# Antibody variants against a DUF1491 protein

The target is a DUF1491 domain-containing protein from Alphaproteobacteria: MQPRLKAGLWVRGQIAICQSNLITAMVAHKGNEDAGAVLLKLNRFEGGCFVYSRVTTFDGDLGWMLVAGGPDGDRETEFACDEYWRKQVGFDPDVWVLEIEDHKAQYELDAPIVDF

The starting antibody Fv, with heavy (HC) and light (LC) chains each numbered sequentially: VH: QVQLVQSGAEVKKPGSSVKVSCKASGGTSNNYQVSWVRQAPGQGLEYLGWILSYPDKTKYNEKFKGRVTITADKSTSTAYMELSSLRSEDTAVYYCARFPAEIRYGYTPREYWGQGTMVTVSS VL: DVVMTQSPLSLPVTLGQPASISCRSSQSLVDSNGNTKLYWFQQRPGQSPRRLIYKVSTLDSGVPDRFSGSGSGTDFTLKISRVEAEDVGVYYCMQNLDGTGTFGQGTKLEIK

Here is the predicted structure of the unmutated complex.
């Protein structure tokens, strides 16, 4: 069973994990501390740039769904990621955006990547 | 509070098509799954398919052999289910349901259902 | 095709007493990842359906803890520890191995 954490607590926990593994993590946008949704921007530079949305499958499992970006390590890919999350923040300012700079591809998502 | 409001009842002839709408109001999320389920008179529930409103992805029950098409219009927060080549056994109440796709920490996602749309197929 | 069979089809119960509904599938509902794709839905009189339970035993949001699900493989049970007036309705099990599931015939729960 995956514990449910308030959004701010979860984000701070991920930042702490990243710091202990020498991975740069930052809050690109602060959302609602309790009820905010989470977007994760994972920048792997030459390995690509990705935005994941935290989702529930029909089976009730937690997962991360790719919603922008891809494995191309160019500026257009990161730009698409940034345009996506900025647009989502404009629609719903309660959403958190956590940015992780993962040069060595060491960051592990805390749930599976899913495709519906 | 999110409400799902479906289009009104329809009477159709065999061989025709029906398109049922499902409009969401009172909510702000644009990351959700809309599912379609039907219930023939005096019978149980039958799943038709779903659409994920972002990214635009669909899944259909193979039983319907491509007769069902599910679409969504994000600008109006409306999903549609179209069933073609109607038969008398397609007479049913058709429901839409919104399942959460996006998770908000601190809350358990909730599902919402439309009120149902009666579709009668009569020769 | 997976066939879902419920019993009983009609279940009169005295208020405050337990209720138990059986669901049997024609084949195992365990997917390739080891997850058991069995769900329970409730439909109150004149209302739309509501999911109660997913993955056999996990209660959906806002479902009272007097509801519980159990079972494995092909045999599953929904229990209500103490039936209340708002529990009247029809209960469906559903399998979802292929992403667009199959429902049982339903069990009508009534208060005596």
């Amino acid at each position: 069973m995956q514990p449910r954490l308030k959004a701010g607590l979860w984000v701070r926990g991920q930042i702490a994990i990243c710091q202990s593994n020498l991975i740069t993590a930052m809050v690109a946008h602060k959302g609602n501390e309790d009820a905010g949704a989470v977007l994760l921007k994972l920048n792997r530079f030459e390995g690509g740039c990705f935005v994941y949305s935290r989702v529930t499958t029909f089976d009730g499992d937690l997962g991360w769904m790719l919603v922008a970006g891809g494995p191309d390590g160019d500026r257009e890919t990161e730009f698409a990621c940034d345009e996506y999350w900025r647009k989502q923040v404009g629609f719903d300012p309660d959403v958190w955006v956590l940015e992780i700079e993962d040069h060595k591809a060491q960051y592990e998502l805390d749930a599976p990547i899913v495709d519906f | 509070q999110v409400q799902l409001v479906q289009s009104g009842a329809e009477v159709k002839k065999p061989g025709s098509s029906v398109k049922v709408s499902c409009k969401a109001s009172g909510g702000t999320s644009n990351n959700y799954q809309v599912s379609w389920v039907r219930q023939a008179p005096g019978q149980g529930l039958e799943y038709l398919g779903w659409i994920l409103s972002y990214p635009d992805k669909t899944k259909y029950n193979e039983k319907f052999k491509g007769r069902v098409t599910i679409t969504a219009d994000k600008s109006t927060s409306t999903a549609y289910m179209e069933l073609s080549s109607l038969r008398s056994e397609d007479t049913a109440v058709y429901y839409c349901a919104r399942f959460p796709a996006e998770i908000r920490y601190g809350y358990t996602p909730r599902e919402y259902w439309g009120q149902g749309t009666m579709v009668t197929v009569s020769s | 095709d997976v066939v879902m069979t419920q019993s009983p089809l009609s279940l009169p119960v005295t208020l405050g007493q337990p209720a138990s509904i059986s669901c049997r599938s024609s084949q195992s509902l365990v997917d390739s990842n080891g997850n058991t794709k069995l769900y329970w839905f409730q439909q109150r009189p004149g209302q739309s359906p509501r999911r109660l339970i997913y993955k056999v035993s996990t209660l959906d949001s806002g479902v009272p803890d007097r509801f519980s699900g159990s079972g494995s493989g092909t045999d599953f049970t929904l229990k209500i520890s103490r039936v209340e007036a708002e529990d009247v309705g029809v209960y469906y099990c559903m399998q979802n191995l292929d992403g667009t599931g199959t429902f049982g015939q339903g069990t009508k729960l009534e208060i005596k």

All structures and binding outcomes here are computed predictions, not measurements.

## 1. HC N31M, R104W and Y105L

What's the binding verdict on these substitutions? Indifferent: no real change is predicted, so the start remains the working design.

HC Trp104 trades arginine's salt bridge with target Asp92 for packing around target Leu5, Trp10 and Val38. HC Leu105 loses target Leu5, and HC Met31 has no lasting partner. The pose shifts, breaking a backbone hydrogen bond to target Thr56, so gains and losses may cancel.

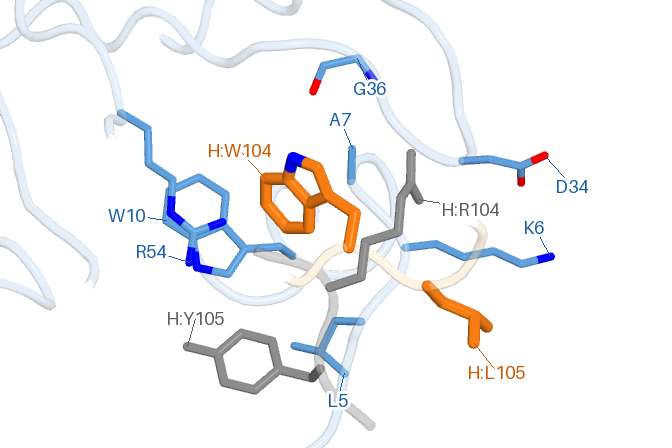
HC R104W and Y105L near target Leu5 and Trp10, with the old binder overlaid on the new pose (old side chains gray, new orange, target blue). Each close-up shows one of several predicted models, with close polar atoms joined by dashes; the discussion ignores those that don't recur across predictions.

## 2. HC N30E and Y105P

Does this variant hold the target more tightly? Seemingly not; its predicted grip stays similar, and it is set aside.

HC Glu30, like asparagine, only grazes target Gln88. HC Pro105 keeps tyrosine's contacts with target Leu5 and Lys6 and adds Ala7, Asp34 and Ala35, yet the variant shows no net benefit.

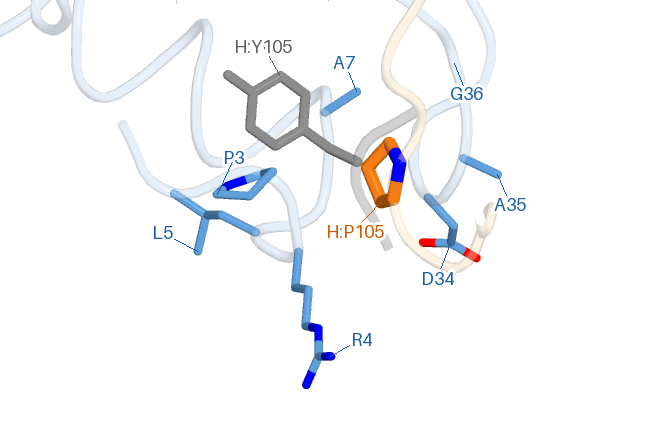
HC Y105P beside target Leu5, Ala7, Asp34 and Ala35.

## 3. HC Q33L and Y105F

How would you describe this pair's impact on binding? Positive, the prediction says, and both substitutions enter the working design.

HC Leu33 rests against target Phe116, which glutamine only brushes. HC Phe105 reaches beyond target Leu5 and Lys6 to Ala7, Trp10, Ala35 and Val38, and forms a backbone hydrogen bond with Gly36. This largely nonpolar patch plausibly prefers a ring without a hydroxyl, though either substitution could supply the gain.

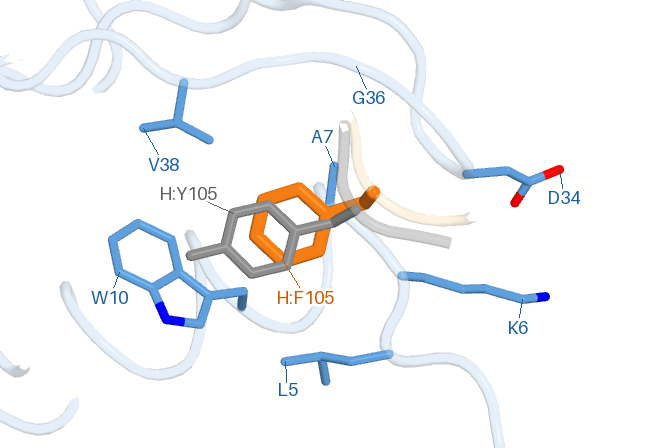
HC Y105F among target Leu5, Ala7, Trp10 and Val38.

## 4. HC K57P and Y107P

Which direction does affinity move with these prolines? Sharply downward in the prediction, so neither is kept.

HC Pro57 forfeits lysine's salt bridge with target Asp115 and hydrogen bond to the Phe116 backbone. HC Pro107 loses tyrosine's contact with target Ala35. Backbone bonds to target Thr56 and Gly36 also vanish, suggesting that proline's rigidity disturbs the loops.

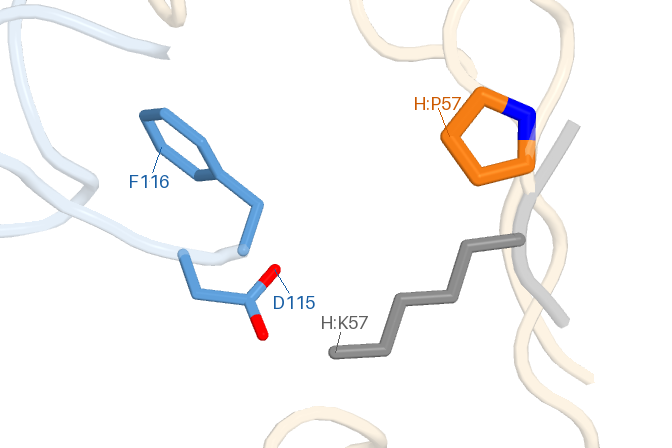
HC K57P near target Asp115 and Phe116.

## 5. HC N30I and A101D, LC Y54D

Would you expect these substitutions to destabilise the complex? Yes, severe destabilisation is predicted, and the working design stands.

Beforehand, HC Asn30 touches target Gln88, HC Ala101 meets target Thr56 and Phe116, and LC Tyr54 lies against target Asp59. The variant cannot be placed reliably, so its contacts are unknown. Aspartate may be unwelcome beside the target's nonpolar Phe116 or negative Asp59.

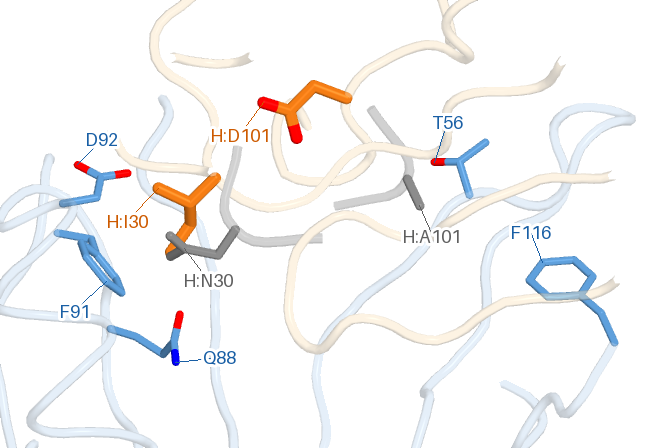
HC N30I and A101D with target Thr56, Gln88 and Phe116.

## 6. HC Y54K, E102F and F105Q

What's the verdict on this trio? Unfavorable: far weaker predicted binding, so it is dropped.

The substitutions remove the HC Tyr54 ring from target Val67 and Tyr84, and the HC Phe105 ring from the target's Trp10 patch. These losses may outweigh any relief of repulsion between HC Glu102 and target Asp92, but no dependable pose emerges to confirm this.

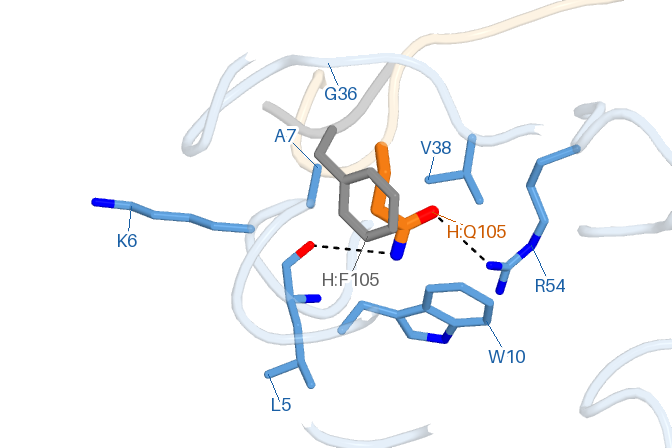
HC F105Q with target Leu5, Trp10 and Val38.

## 7. HC Y54L, P55N and I103D

Does this variant grip the target more tightly? Seemingly yes, by a large predicted margin, and it becomes the working design.

HC Asp103 keeps isoleucine's backbone hydrogen bond with target Arg54 and adds a salt bridge to it. HC Leu54 still touches target Val67, but now hydrogen-bonds through its backbone to Tyr84. HC Asn55 skims target Met65. Elsewhere, HC Asn31 gains a hydrogen bond to target Gln88, while HC Phe105 loses its bond to target Gly36. Charge pairing is an appealing explanation, but it is not tested alone.

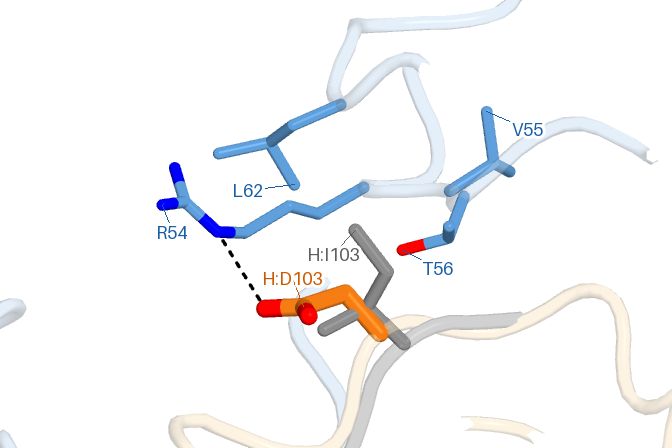
HC I103D beside target Arg54, Val55, Thr56 and Leu62.

## 8. HC L54I and A101E

How would you describe the effect on binding? Strongly negative in the model, so the working design stays.

HC Ile54 adds contact with target Met65 but loses the bond to Tyr84, and hydrogen bonds to target Gln88 disappear. HC Glu101 retains alanine's contacts while bringing charge near target Phe116. Either that charge or isoleucine's different branching could be responsible.

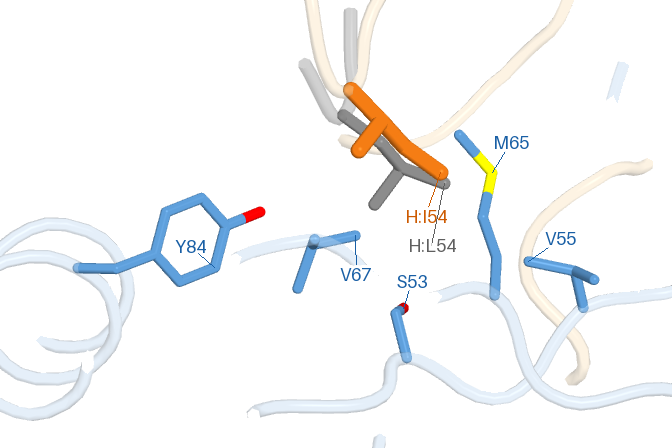
HC L54I near target Met65, Val67 and Tyr84.

## 9. HC A101M and F105Y

Which way does affinity move here? Downward, as computed, and neither substitution carries forward.

HC Met101 adds packing against target Val55 and Met65. HC Tyr105, however, loses target Ala7, Trp10, Val38 and Arg54, perhaps because burying its hydroxyl is costly. Methionine may share the blame.

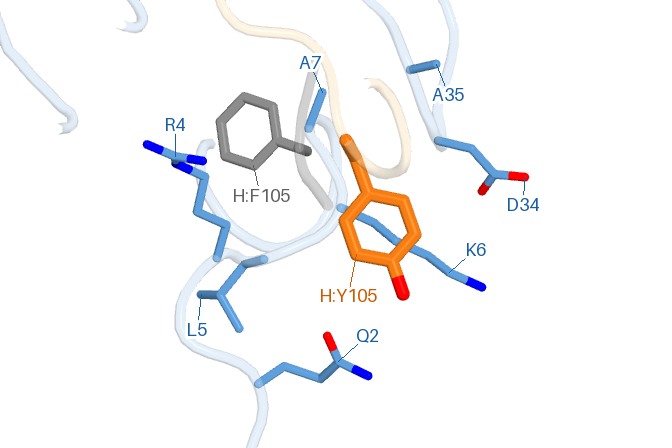
HC F105Y near target Leu5, Lys6 and Ala7.

## 10. HC A101G and R104K

Would you expect this pair to destabilise the complex? Yes, the modelled complex is much less stable, and the pair is discarded.

HC Gly101 gives up alanine's backbone bond with target Thr56 and its contact with Phe116. HC Lys104 preserves the salt bridge to target Asp92 but lacks arginine's hydrogen bond to Ala35. Bonds to target Tyr84 and Gln88 also go, so added flexibility or lysine's smaller charged group may unsettle the wider fit.

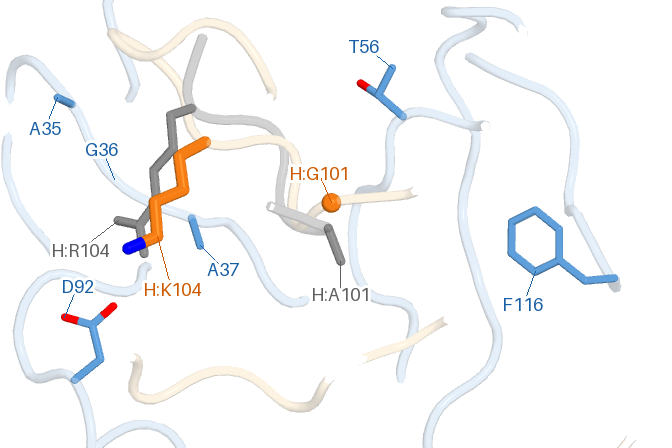
HC R104K and A101G with target Ala35, Thr56, Asp92 and Phe116.

## 11. HC P100L, A101M and F105Y

What's the binding verdict on this combination? Unfavorable: weaker binding is predicted, leaving the working design unchanged.

HC Leu100 loses proline's faint touch on target Thr56, and HC Met101 adds target Val55. HC Tyr105 again misses target Trp10 and Val38, consistent with a preference for phenylalanine. The salt bridge to target Asp115 also breaks, which may contribute.

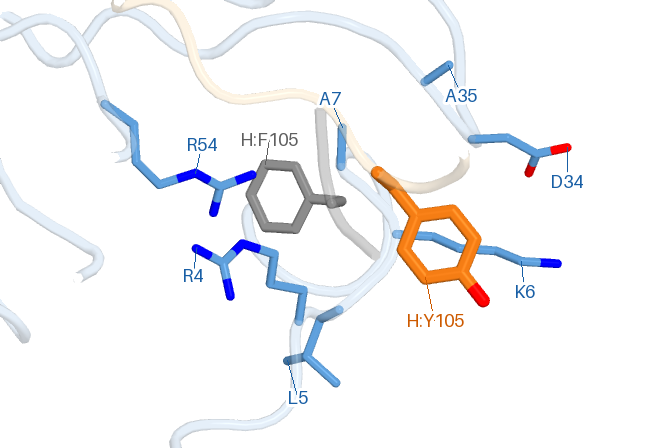
HC F105Y beside target Arg4, Leu5 and Lys6.

## 12. HC N31L and R104K

Does this variant hold on more tightly? Seemingly not; its predicted grip loosens greatly, and it is not adopted.

HC Leu31 cannot reproduce asparagine's hydrogen bond to target Gln88. HC Lys104 leaves target Ala35, Ala37 and Asp92, bonding instead through its backbone to Arg4. Lost polar pairing at either position could explain the decline.

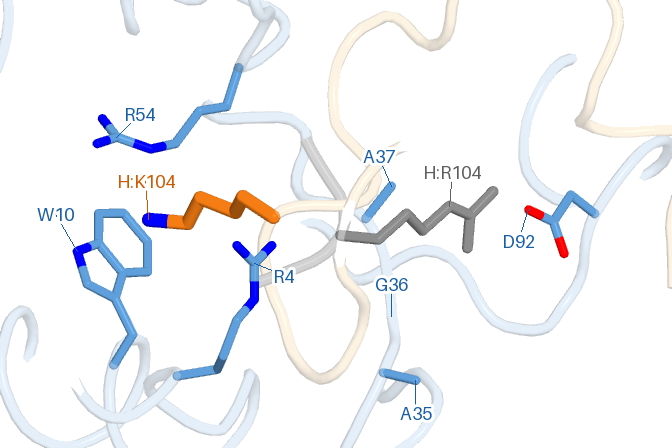
HC R104K with target Arg4, Ala35, Ala37 and Asp92.

## 13. HC D103G, F105P and Y107N

How would you describe these substitutions' impact? Negative, according to the prediction, so none is retained.

HC Gly103 keeps the backbone pairing with target Arg54 but loses the salt bridge. HC Pro105 falls short of target Trp10 and Val38, and HC Asn107 lets go of target Ala35. The smaller side chains probably leave too much surface unengaged.

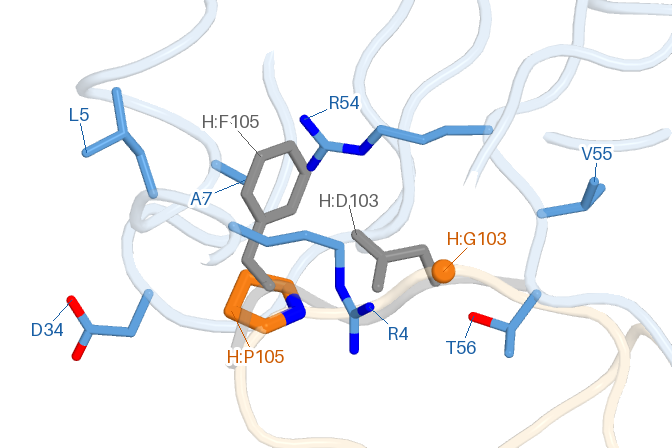
HC F105P and D103G near target Leu5, Ala7 and Arg54.

## 14. LC K37L and K55V

Where does affinity go when these lysines are replaced? Steeply downward in the model, and the working design is retained.

LC Lys37 and Lys55 form salt bridges with target Asp59 and Asp61, respectively. The variant's pose is too uncertain to read, but nonpolar replacements presumably leave this acidic loop without its charge partners.

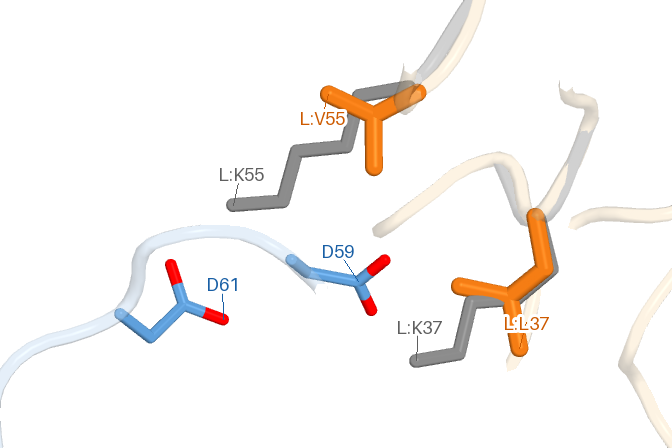
LC K55V and K37L near target Asp59 and Asp61, with the variant overlaid on the earlier pose.

## What this target wants

Variant 7 ranks best overall, with far better predicted binding than the start. It carries HC Q33L, Y54L, P55N, I103D and Y105F: VH: QVQLVQSGAEVKKPGSSVKVSCKASGGTSNNYLVSWVRQAPGQGLEYLGWILSLNDKTKYNEKFKGRVTITADKSTSTAYMELSSLRSEDTAVYYCARFPAEDRFGYTPREYWGQGTMVTVSS VL: DVVMTQSPLSLPVTLGQPASISCRSSQSLVDSNGNTKLYWFQQRPGQSPRRLIYKVSTLDSGVPDRFSGSGSGTDFTLKISRVEAEDVGVYYCMQNLDGTGTFGQGTKLEIK

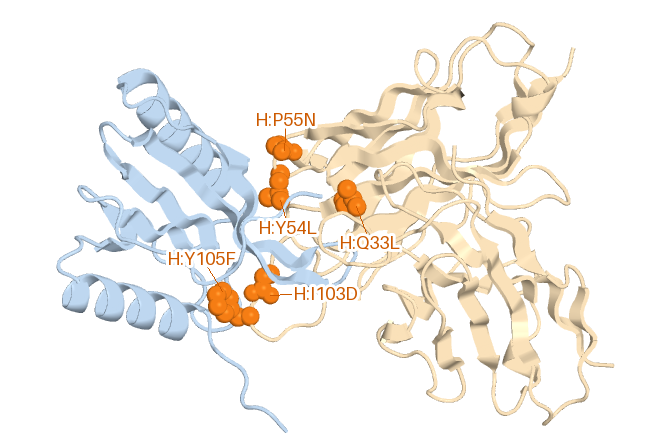
The whole final complex, with the target pale blue, the binder pale orange and side chains differing from the start as orange spheres.

Because substitutions come in groups, individual preferences remain inferences. In the third HC binding loop, the predictions favor small Ala101 against target Thr56 and Phe116, acidic Asp103 opposite target Arg54, basic Arg104 opposite target Asp92, and nonpolar, aromatic Phe105 on the target's Trp10 patch.

Around that loop, they favor hydrophobic HC Trp50, Leu52 and Leu54 across target Phe116, Met65 and Val67, polar HC Asn31 at target Gln88, and HC Lys57 at target Asp115. Aromatic HC Phe99 and LC Tyr39 cover target Phe58, while LC Lys37 and Lys55 complement the neighboring target aspartates.

They disfavor variants that put charge at HC 101, lysine at HC 104, polar groups at HC 105 or prolines at HC 57 and 107, or that strip those LC positive charges.